Client: A tryptophan on a helix stands out at the binding site of my target, an archaeal UPF0033 domain-containing protein.

The target is: MAEETKPTKIIDARGSYCPGPLMELIKNYKQAKTGDVISLYSSDSGTKTDAPAWIKKSGNELIGVYDRDGYFEIVLKKTRQ

The starting nanobody is: EVQLVESGGGVVQPGGSLRLSCAASGFTLKDYSVYWYRQAAGIERELIASISDGGGINYVDSVKGRFTISRDNSENTMYLQMNSLRAEDTGLYYCAALKFITGDDDITLIFYWGQGTLVTVSS

Co-folded model of the target and the binder:
């Protein structure tokens, strides 16, 4: 059931800069259930570095960091219980 | 009282150099990821350089080879050495620091901005 990588939630934080995208990521993560997949869109290069670092430090799975046309997509799976 | 205070901004000719300082007080900078952002007129504030808490250094393409970010933990200060300055580098330069705090079931962040220091590159 939660084996698909399609996101449970998409956060569009393009147009803001650090710490805005990270705060939105953390807010949505706290509301998510274990197994949920969260996708974050950001055009801030600071977020491209900091969001993966936060995902790892928080004990969750980084699915990927993807360069898109003019923005970054960072995808996590909530694995911390 | 927690503060980040930038200094070293000023007016410089194209091709010149400036060194910005960002002194931290009220917290220990060593434990933070540190950043320089800039904001030119009519443009959103943008990250230009960073040092992660693991020591990794990143630059945006427009400043690679010209700017160097560093920190001196004994002085609780970070720096931005700016060489080969161009008119396009004109703007307000902000330092910032970020730390994640993780507890048993709580994840928060601490983020501080400096007040900014003005850099003007004009002939």
């Amino acid at each position: 059931m939660a084996e698909e990588t399609k996101p449970t939630k998409i956060i569009d934080a393009r147009g803001s800069y650090c710490p805005g995208p990270l705060m939105e990521l953390i807010k949505n993560y706290k509301q998510a259930k274990t197994g949920d997949v969260i996708s974050l869109y950001s055009s801030d290069s600071g977020t491209k570095t900091d969001a993966p670092a936060w995902i790892k430090k928080s004990g969750n799975e980084l699915i990927g960091v993807y360069d898109r046309d003019g923005y970054f997509e960072i995808v996590l799976k909530k694995t911390r219980q | 009282e927690v503060q980040l205070v930038e200094s070293g901004g000023g007016v410089v000719q194209p091709g010149g150099s400036l060194r910005l300082s960002c002194a931290a007080s009220g917290f220990t900078l060593k434990d933070y990821s540190v950043y320089w952002y800039r904001q030119a007129a009519g443009i959103e504030r943008e990250l230009i350089a960073s040092i992660s808490d693991g020591g990794g250094i990143n630059y945006v393409d427009s400043v690679k080879g010209r700017f160097t970010i560093s920190r001196d933990n004994s002085e609780n200060t970070m720096y931005l050495q700016m060489n080969s300055l161009r008119a396009e580098d004109t703007g307000l330069y902000y330092c910032a620091a970020l730390k994640f705090i993780t507890g048993d079931d709580d994840i928060t962040l601490i983020f501080y901005w400096g007040q900014g220091t003005l850099v003007t590159v004009s002939s």

Consultant: The structures and binding effects I describe are computed rather than measured, so they may be mistaken. Numbering runs sequentially along each chain, with no antibody scheme. Every substitution is in the binder, and each design is compared with the reference, the best so far.

Client: Take L to Y at position 109, in CDR3. The leucine rests against target L22, M23 and I26.

Consultant: That is a predicted loss, with no reliable pose. Tyrosine may be too large or polar for this hydrophobic helix face.

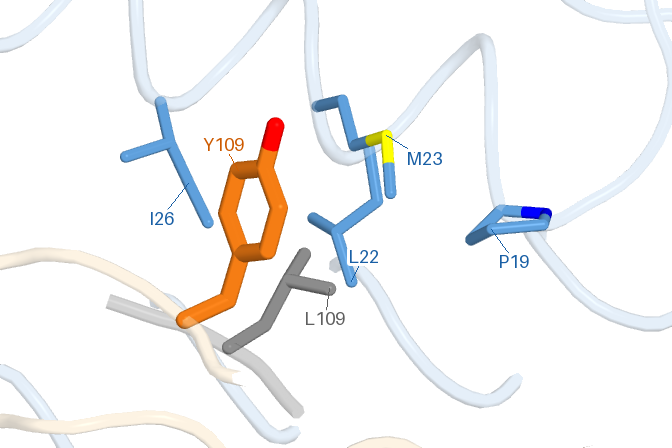
L to Y at position 109, with the old side chain gray, the new one orange, and target P19, L22, M23 and I26 blue. The close-ups each come from a single predicted structure, whose polar contacts are dashed; the text counts only contacts that most of the models share.

Client: And F to V at position 100, where the CDR3 ring meets target L22 and W54?

Consultant: It is predicted to destabilize the complex. The binder's placement becomes uncertain, but valine is probably too short to span those residues.

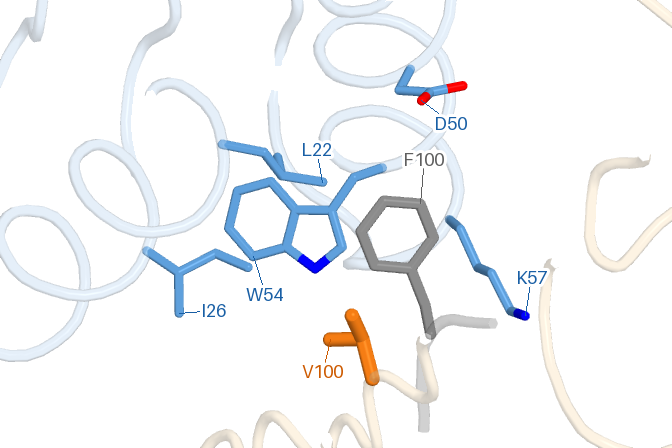
F to V at position 100, with target L22 and W54.

Client: What about D to E at position 104? This CDR3 aspartate grazes target R80.

Consultant: The prediction is essentially unchanged, so the reference stays. Glutamate makes a backbone hydrogen bond with R80 while binder L109 loses target L22, perhaps an even trade.

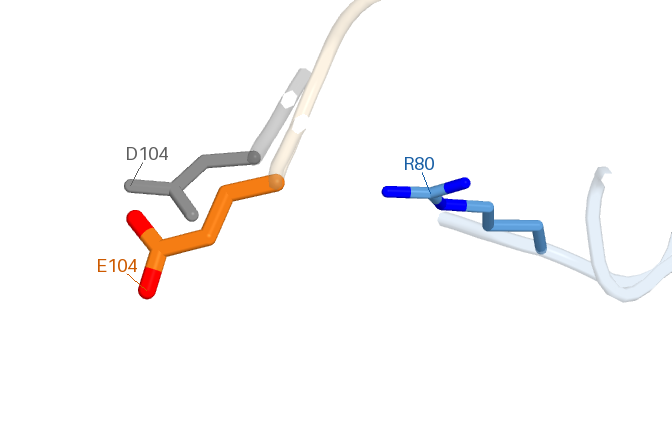
D to E at position 104, with target R80.

Client: F to H at position 111? That CDR3 ring lies on target loop residues C18 and P19.

Consultant: A predicted loss. No dependable pose emerges, though the smaller, more polar histidine plausibly suits that nonpolar patch less well.

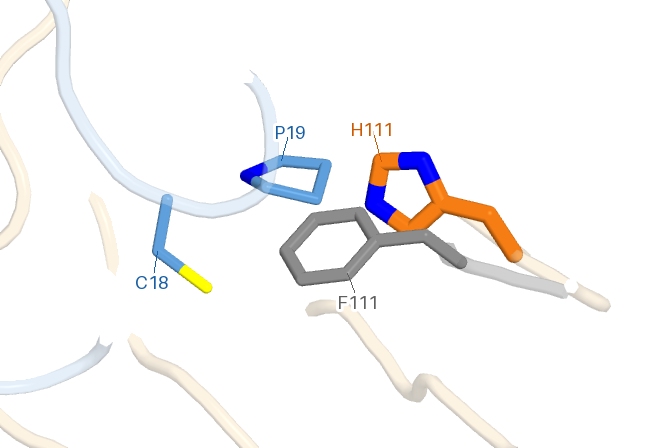
F to H at position 111, with target C18 and P19.

Client: How about F to Y at position 100, against target L22 and W54?

Consultant: This is predicted to destabilize the complex, and the pose is unresolved. Only a hydroxyl is added, which may lack room or a hydrogen-bond partner.

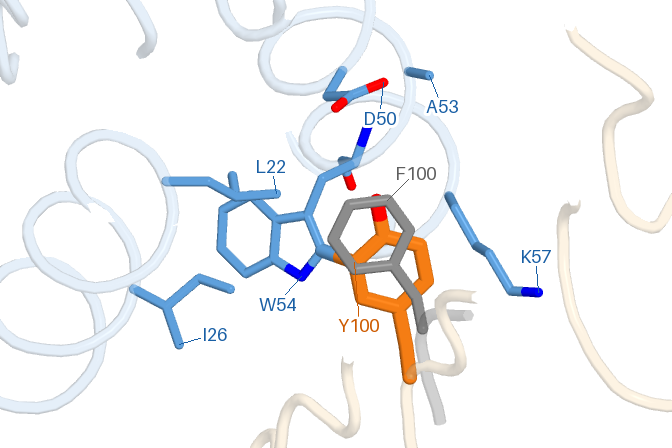
F to Y at position 100, with target L22, D50 and W54.

Client: I to D at position 107? This CDR3 isoleucine touches target Y29, W54 and S58, with a backbone hydrogen bond to K30.

Consultant: A predicted gain, and this design becomes the reference. Aspartate gives up that packing, keeps the backbone bond and forms a salt bridge with target R80. The new charge pair apparently outweighs both the packing and a lost bridge between binder D106 and target K30.

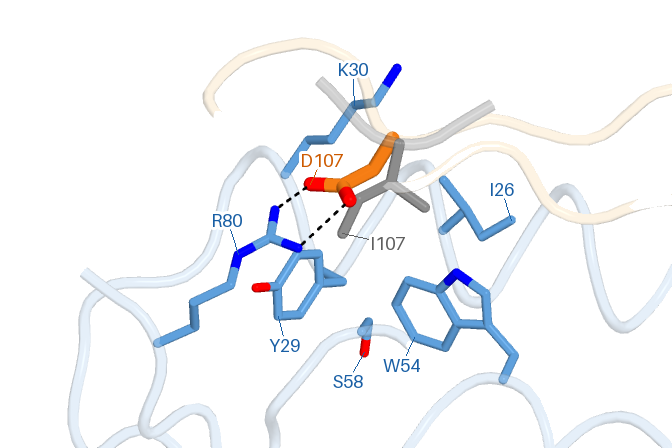
I to D at position 107, with target Y29, K30, W54 and R80.

Client: What of F to Y at position 111, over target C18 and P19?

Consultant: The result is a predicted loss. Tyrosine keeps P19 but loses C18, and binder F100 exchanges target D50 for K57. The hydroxyl may shift the ring off its seat.

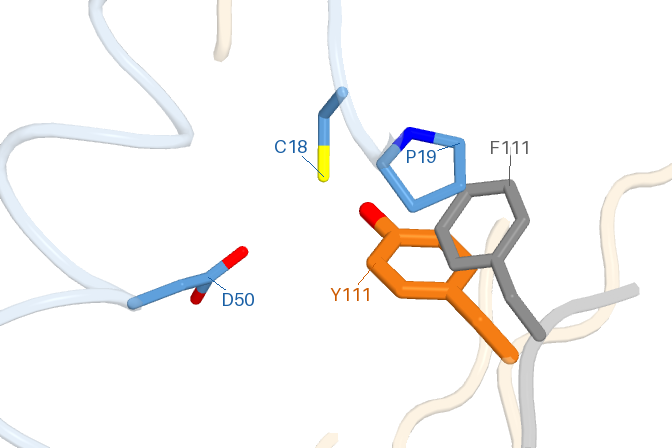
F to Y at position 111, with target C18, P19 and D50.

Client: T to I at position 102, in CDR3? The threonine leans on target S58.

Consultant: It is predicted to stabilize the complex and joins D107 in the reference. Isoleucine reaches target W54 and K57 as well as S58, probably covering that helix better with its larger nonpolar surface. Binder D107 also settles against W54, while binder L109 leaves target I26.

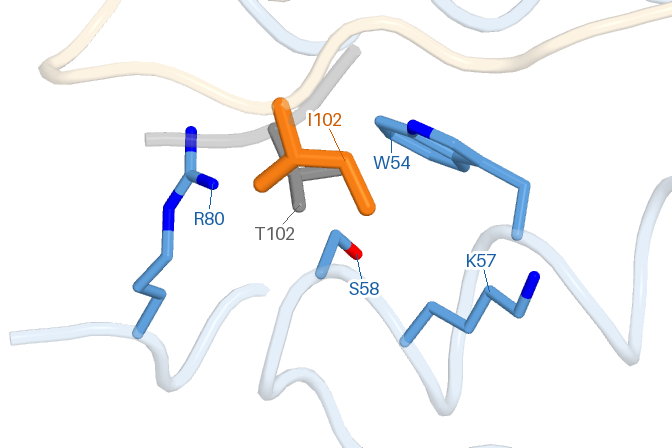
T to I at position 102, with target W54, K57 and S58.

Client: L to N at position 98? This CDR3 leucine sits against target D50.

Consultant: A large predicted loss. Asparagine hydrogen-bonds to D50, but binder Y37 loses its hydrogen bond to target D44, and binder F100 and D107 lose packing with target D50 and W54, respectively. Leucine's bulk seems to support its neighbours in a way the polar bond cannot replace.

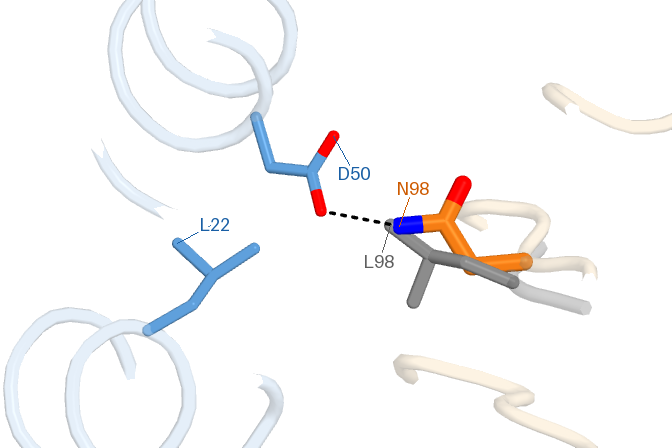
L to N at position 98, with target L22 and D50.

Client: And T to S at position 28, a CDR1 residue with no lasting target contact?

Consultant: Predicted binding stays about level, and the reference keeps threonine. Serine likewise makes no regular contact, which probably explains it.

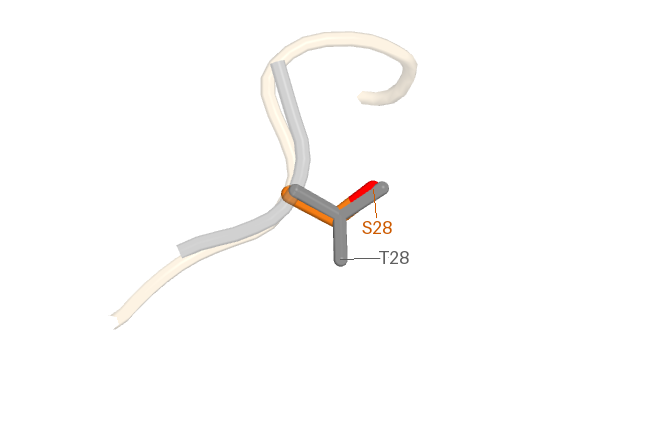
T to S at position 28, with no target residue near enough to draw.

Client: I to E at position 102, where isoleucine covers target W54, K57 and S58?

Consultant: That is predicted to destabilize the complex severely, leaving no trustworthy pose. Despite the nearby lysine, the likely need here is nonpolar cover, and burying a carboxylate is costly.

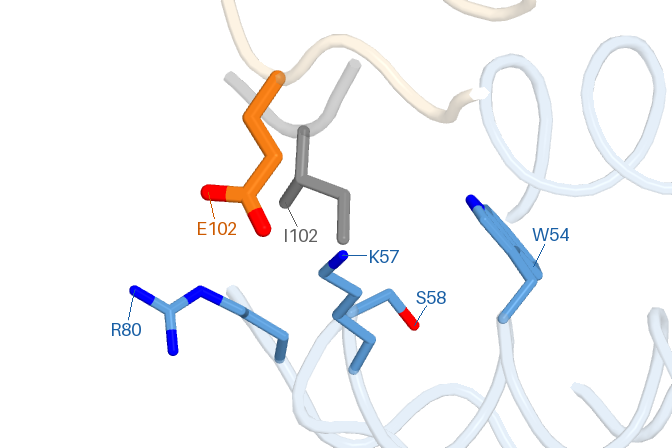
I to E at position 102, with target W54, K57 and S58.

Client: F to Q at position 111, replacing the ring on target C18 and P19?

Consultant: The predicted loss is large, and the geometry is uncertain. Glutamine fares worse than histidine or tyrosine do against their references, suggesting that a flat ring against proline matters.

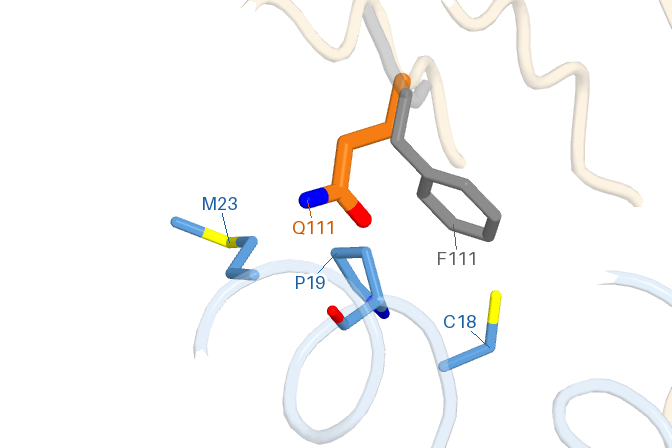
F to Q at position 111, laid onto the earlier design's pose, with target C18, P19 and M23.

Client: D to Y at position 107? Aspartate pairs with target R80, bonds through backbone to K30, and both touches and hydrogen-bonds to W54.

Consultant: This design shows a predicted loss. Tyrosine lies against target I26, Y29, K30 and W54 but forfeits those polar bonds. Binder D104 takes over R80, binder F100 gains target A53 and K57, and binder L109 loses target P19. Broader packing apparently cannot replace aspartate's bonds.

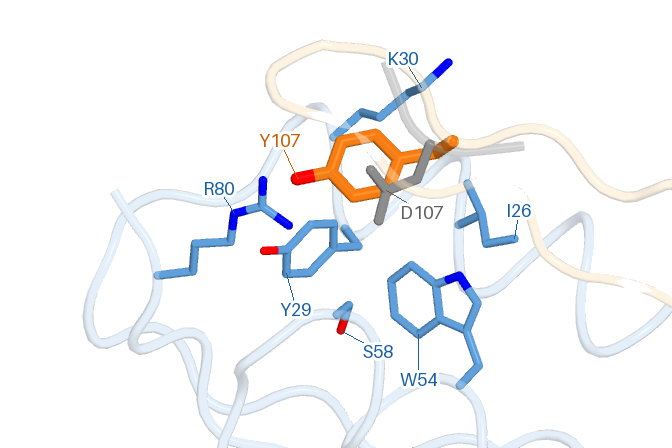
D to Y at position 107, with target Y29, K30, W54 and R80.

Client: L to F at position 109? In the reference, leucine contacts target P19, L22 and M23.

Consultant: It is predicted to destabilize the complex. Phenylalanine keeps those partners and adds target I26, while binder F100 gains target A53 and K57, so the contacts do not explain the result.

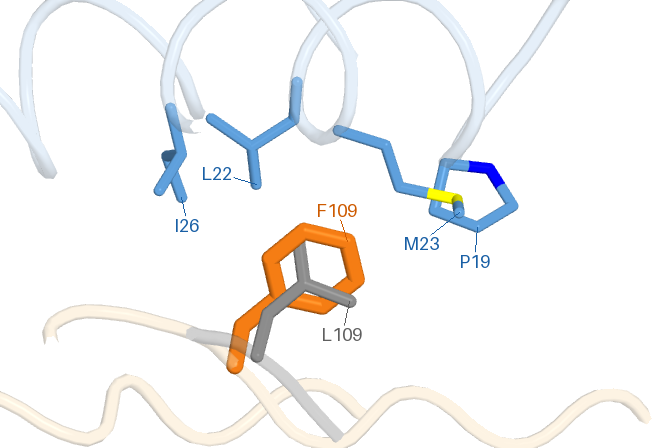
L to F at position 109, with target P19, L22, M23 and I26.

Client: What about I to V at position 102, on target W54, K57 and S58?

Consultant: A large predicted loss follows. Valine keeps K57 and S58 but misses W54, and binder D53 loses its salt bridge to K57. Binder L109 moves from target P19 to I26. Isoleucine's extra carbon seems important for reaching the tryptophan.

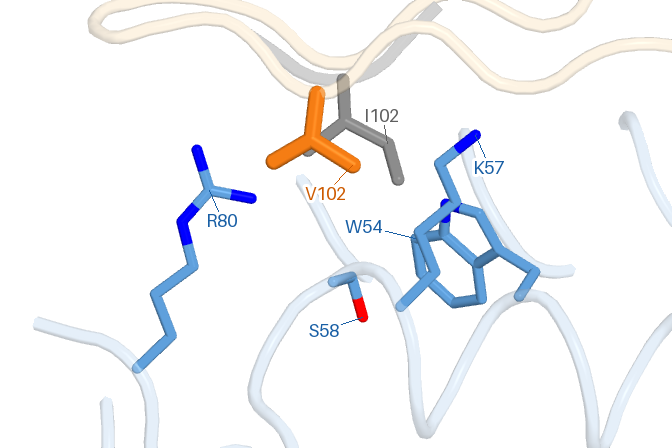
I to V at position 102, with target W54, K57 and S58.

Client: D to G at position 107, where aspartate engages target K30, W54 and R80?

Consultant: Glycine is predicted to destabilize the complex greatly. It only skims target I26, K30 and W54, and binder L109 again trades target P19 for I26. Losing the polar bonds and loosening the loop probably both contribute.

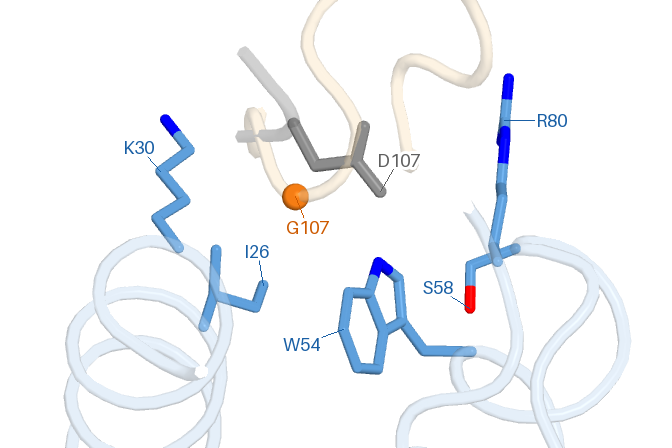
D to G at position 107, with target K30, W54 and R80.

Client: S to N at position 33? This CDR1 serine has no consistent target partner.

Consultant: That brings a predicted gain and enters the reference. Asparagine only brushes target D50, but binder Y37 gains target C18 and binder F100 gains target A53 and K57, while binder L109 loses target P19. The benefit may be indirect, through the neighbours' packing.

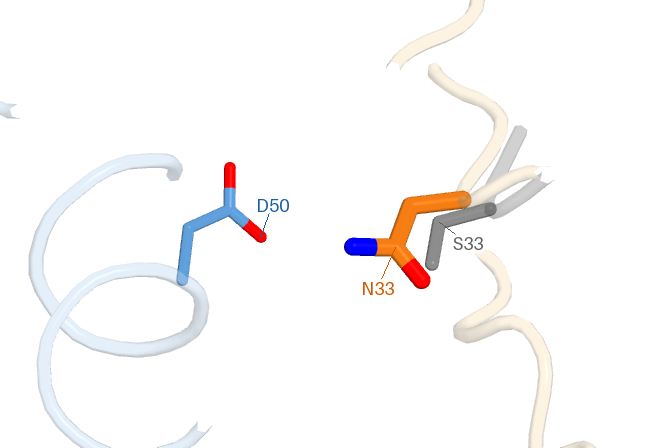
S to N at position 33, with target D50.

Client: G to V at position 103, where the CDR3 glycine lightly touches target R80?

Consultant: No appreciable change is predicted, so glycine stays. Valine finds no persistent target contact, suggesting this position contributes little directly.

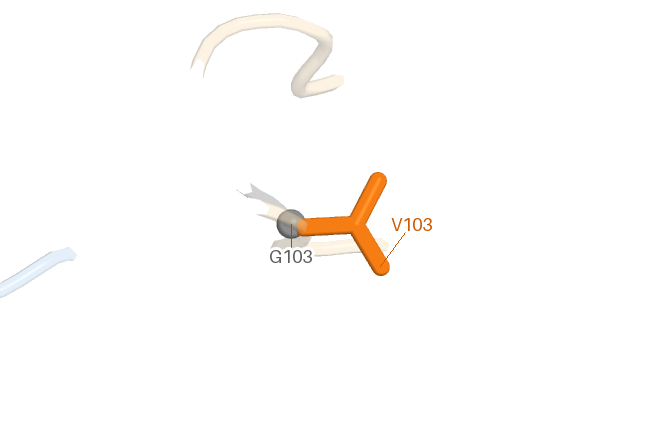
G to V at position 103, with no target residue near enough to draw.

Client: Which design ranks highest overall?

Consultant: The one combining S to N at position 33, T to I at position 102 and I to D at position 107. It shows a large predicted gain over the start, with moderate confidence in the modelled interface.

Its sequence is: EVQLVESGGGVVQPGGSLRLSCAASGFTLKDYNVYWYRQAAGIERELIASISDGGGINYVDSVKGRFTISRDNSENTMYLQMNSLRAEDTGLYYCAALKFIIGDDDDTLIFYWGQGTLVTVSS

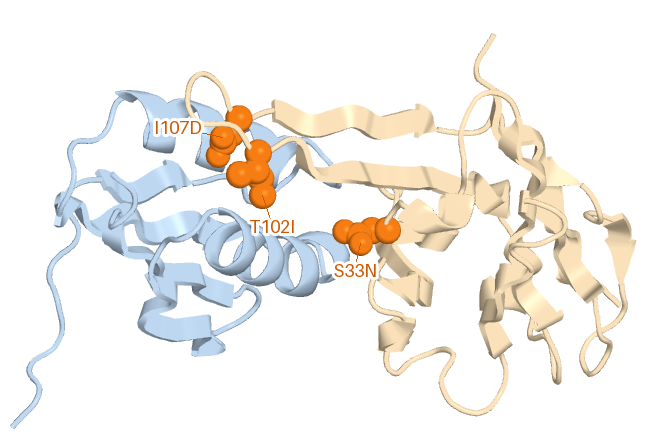
The whole final complex, with the target pale blue, the binder pale orange and side chains that differ from the start as orange spheres.

Client: So what does this target want from a binder?

Consultant: The predictions favor closely fitted nonpolar side chains in CDR3: phenylalanine at 100 and isoleucine at 102 around target W54, leucine at 98 against target D50, leucine at 109 on target L22, M23 and I26, and phenylalanine at 111 on target P19. They also favor aspartate at 107, paired with target R80, and asparagine at 33.

Other modelled contacts are untested by substitution. Binder D53 and D106 form salt bridges with target K57 and K30, respectively, and binder Y35 and Y37 hydrogen-bond to target D50 and D44. In the binder's framework, R45 and W113 meet target Y17, and L47 meets target S45.

The predictions argue against polar replacements at 98, 100, 102 or 111, shorter side chains at 100 or 102, aromatic rings at 109, and glycine or bulky side chains at 107.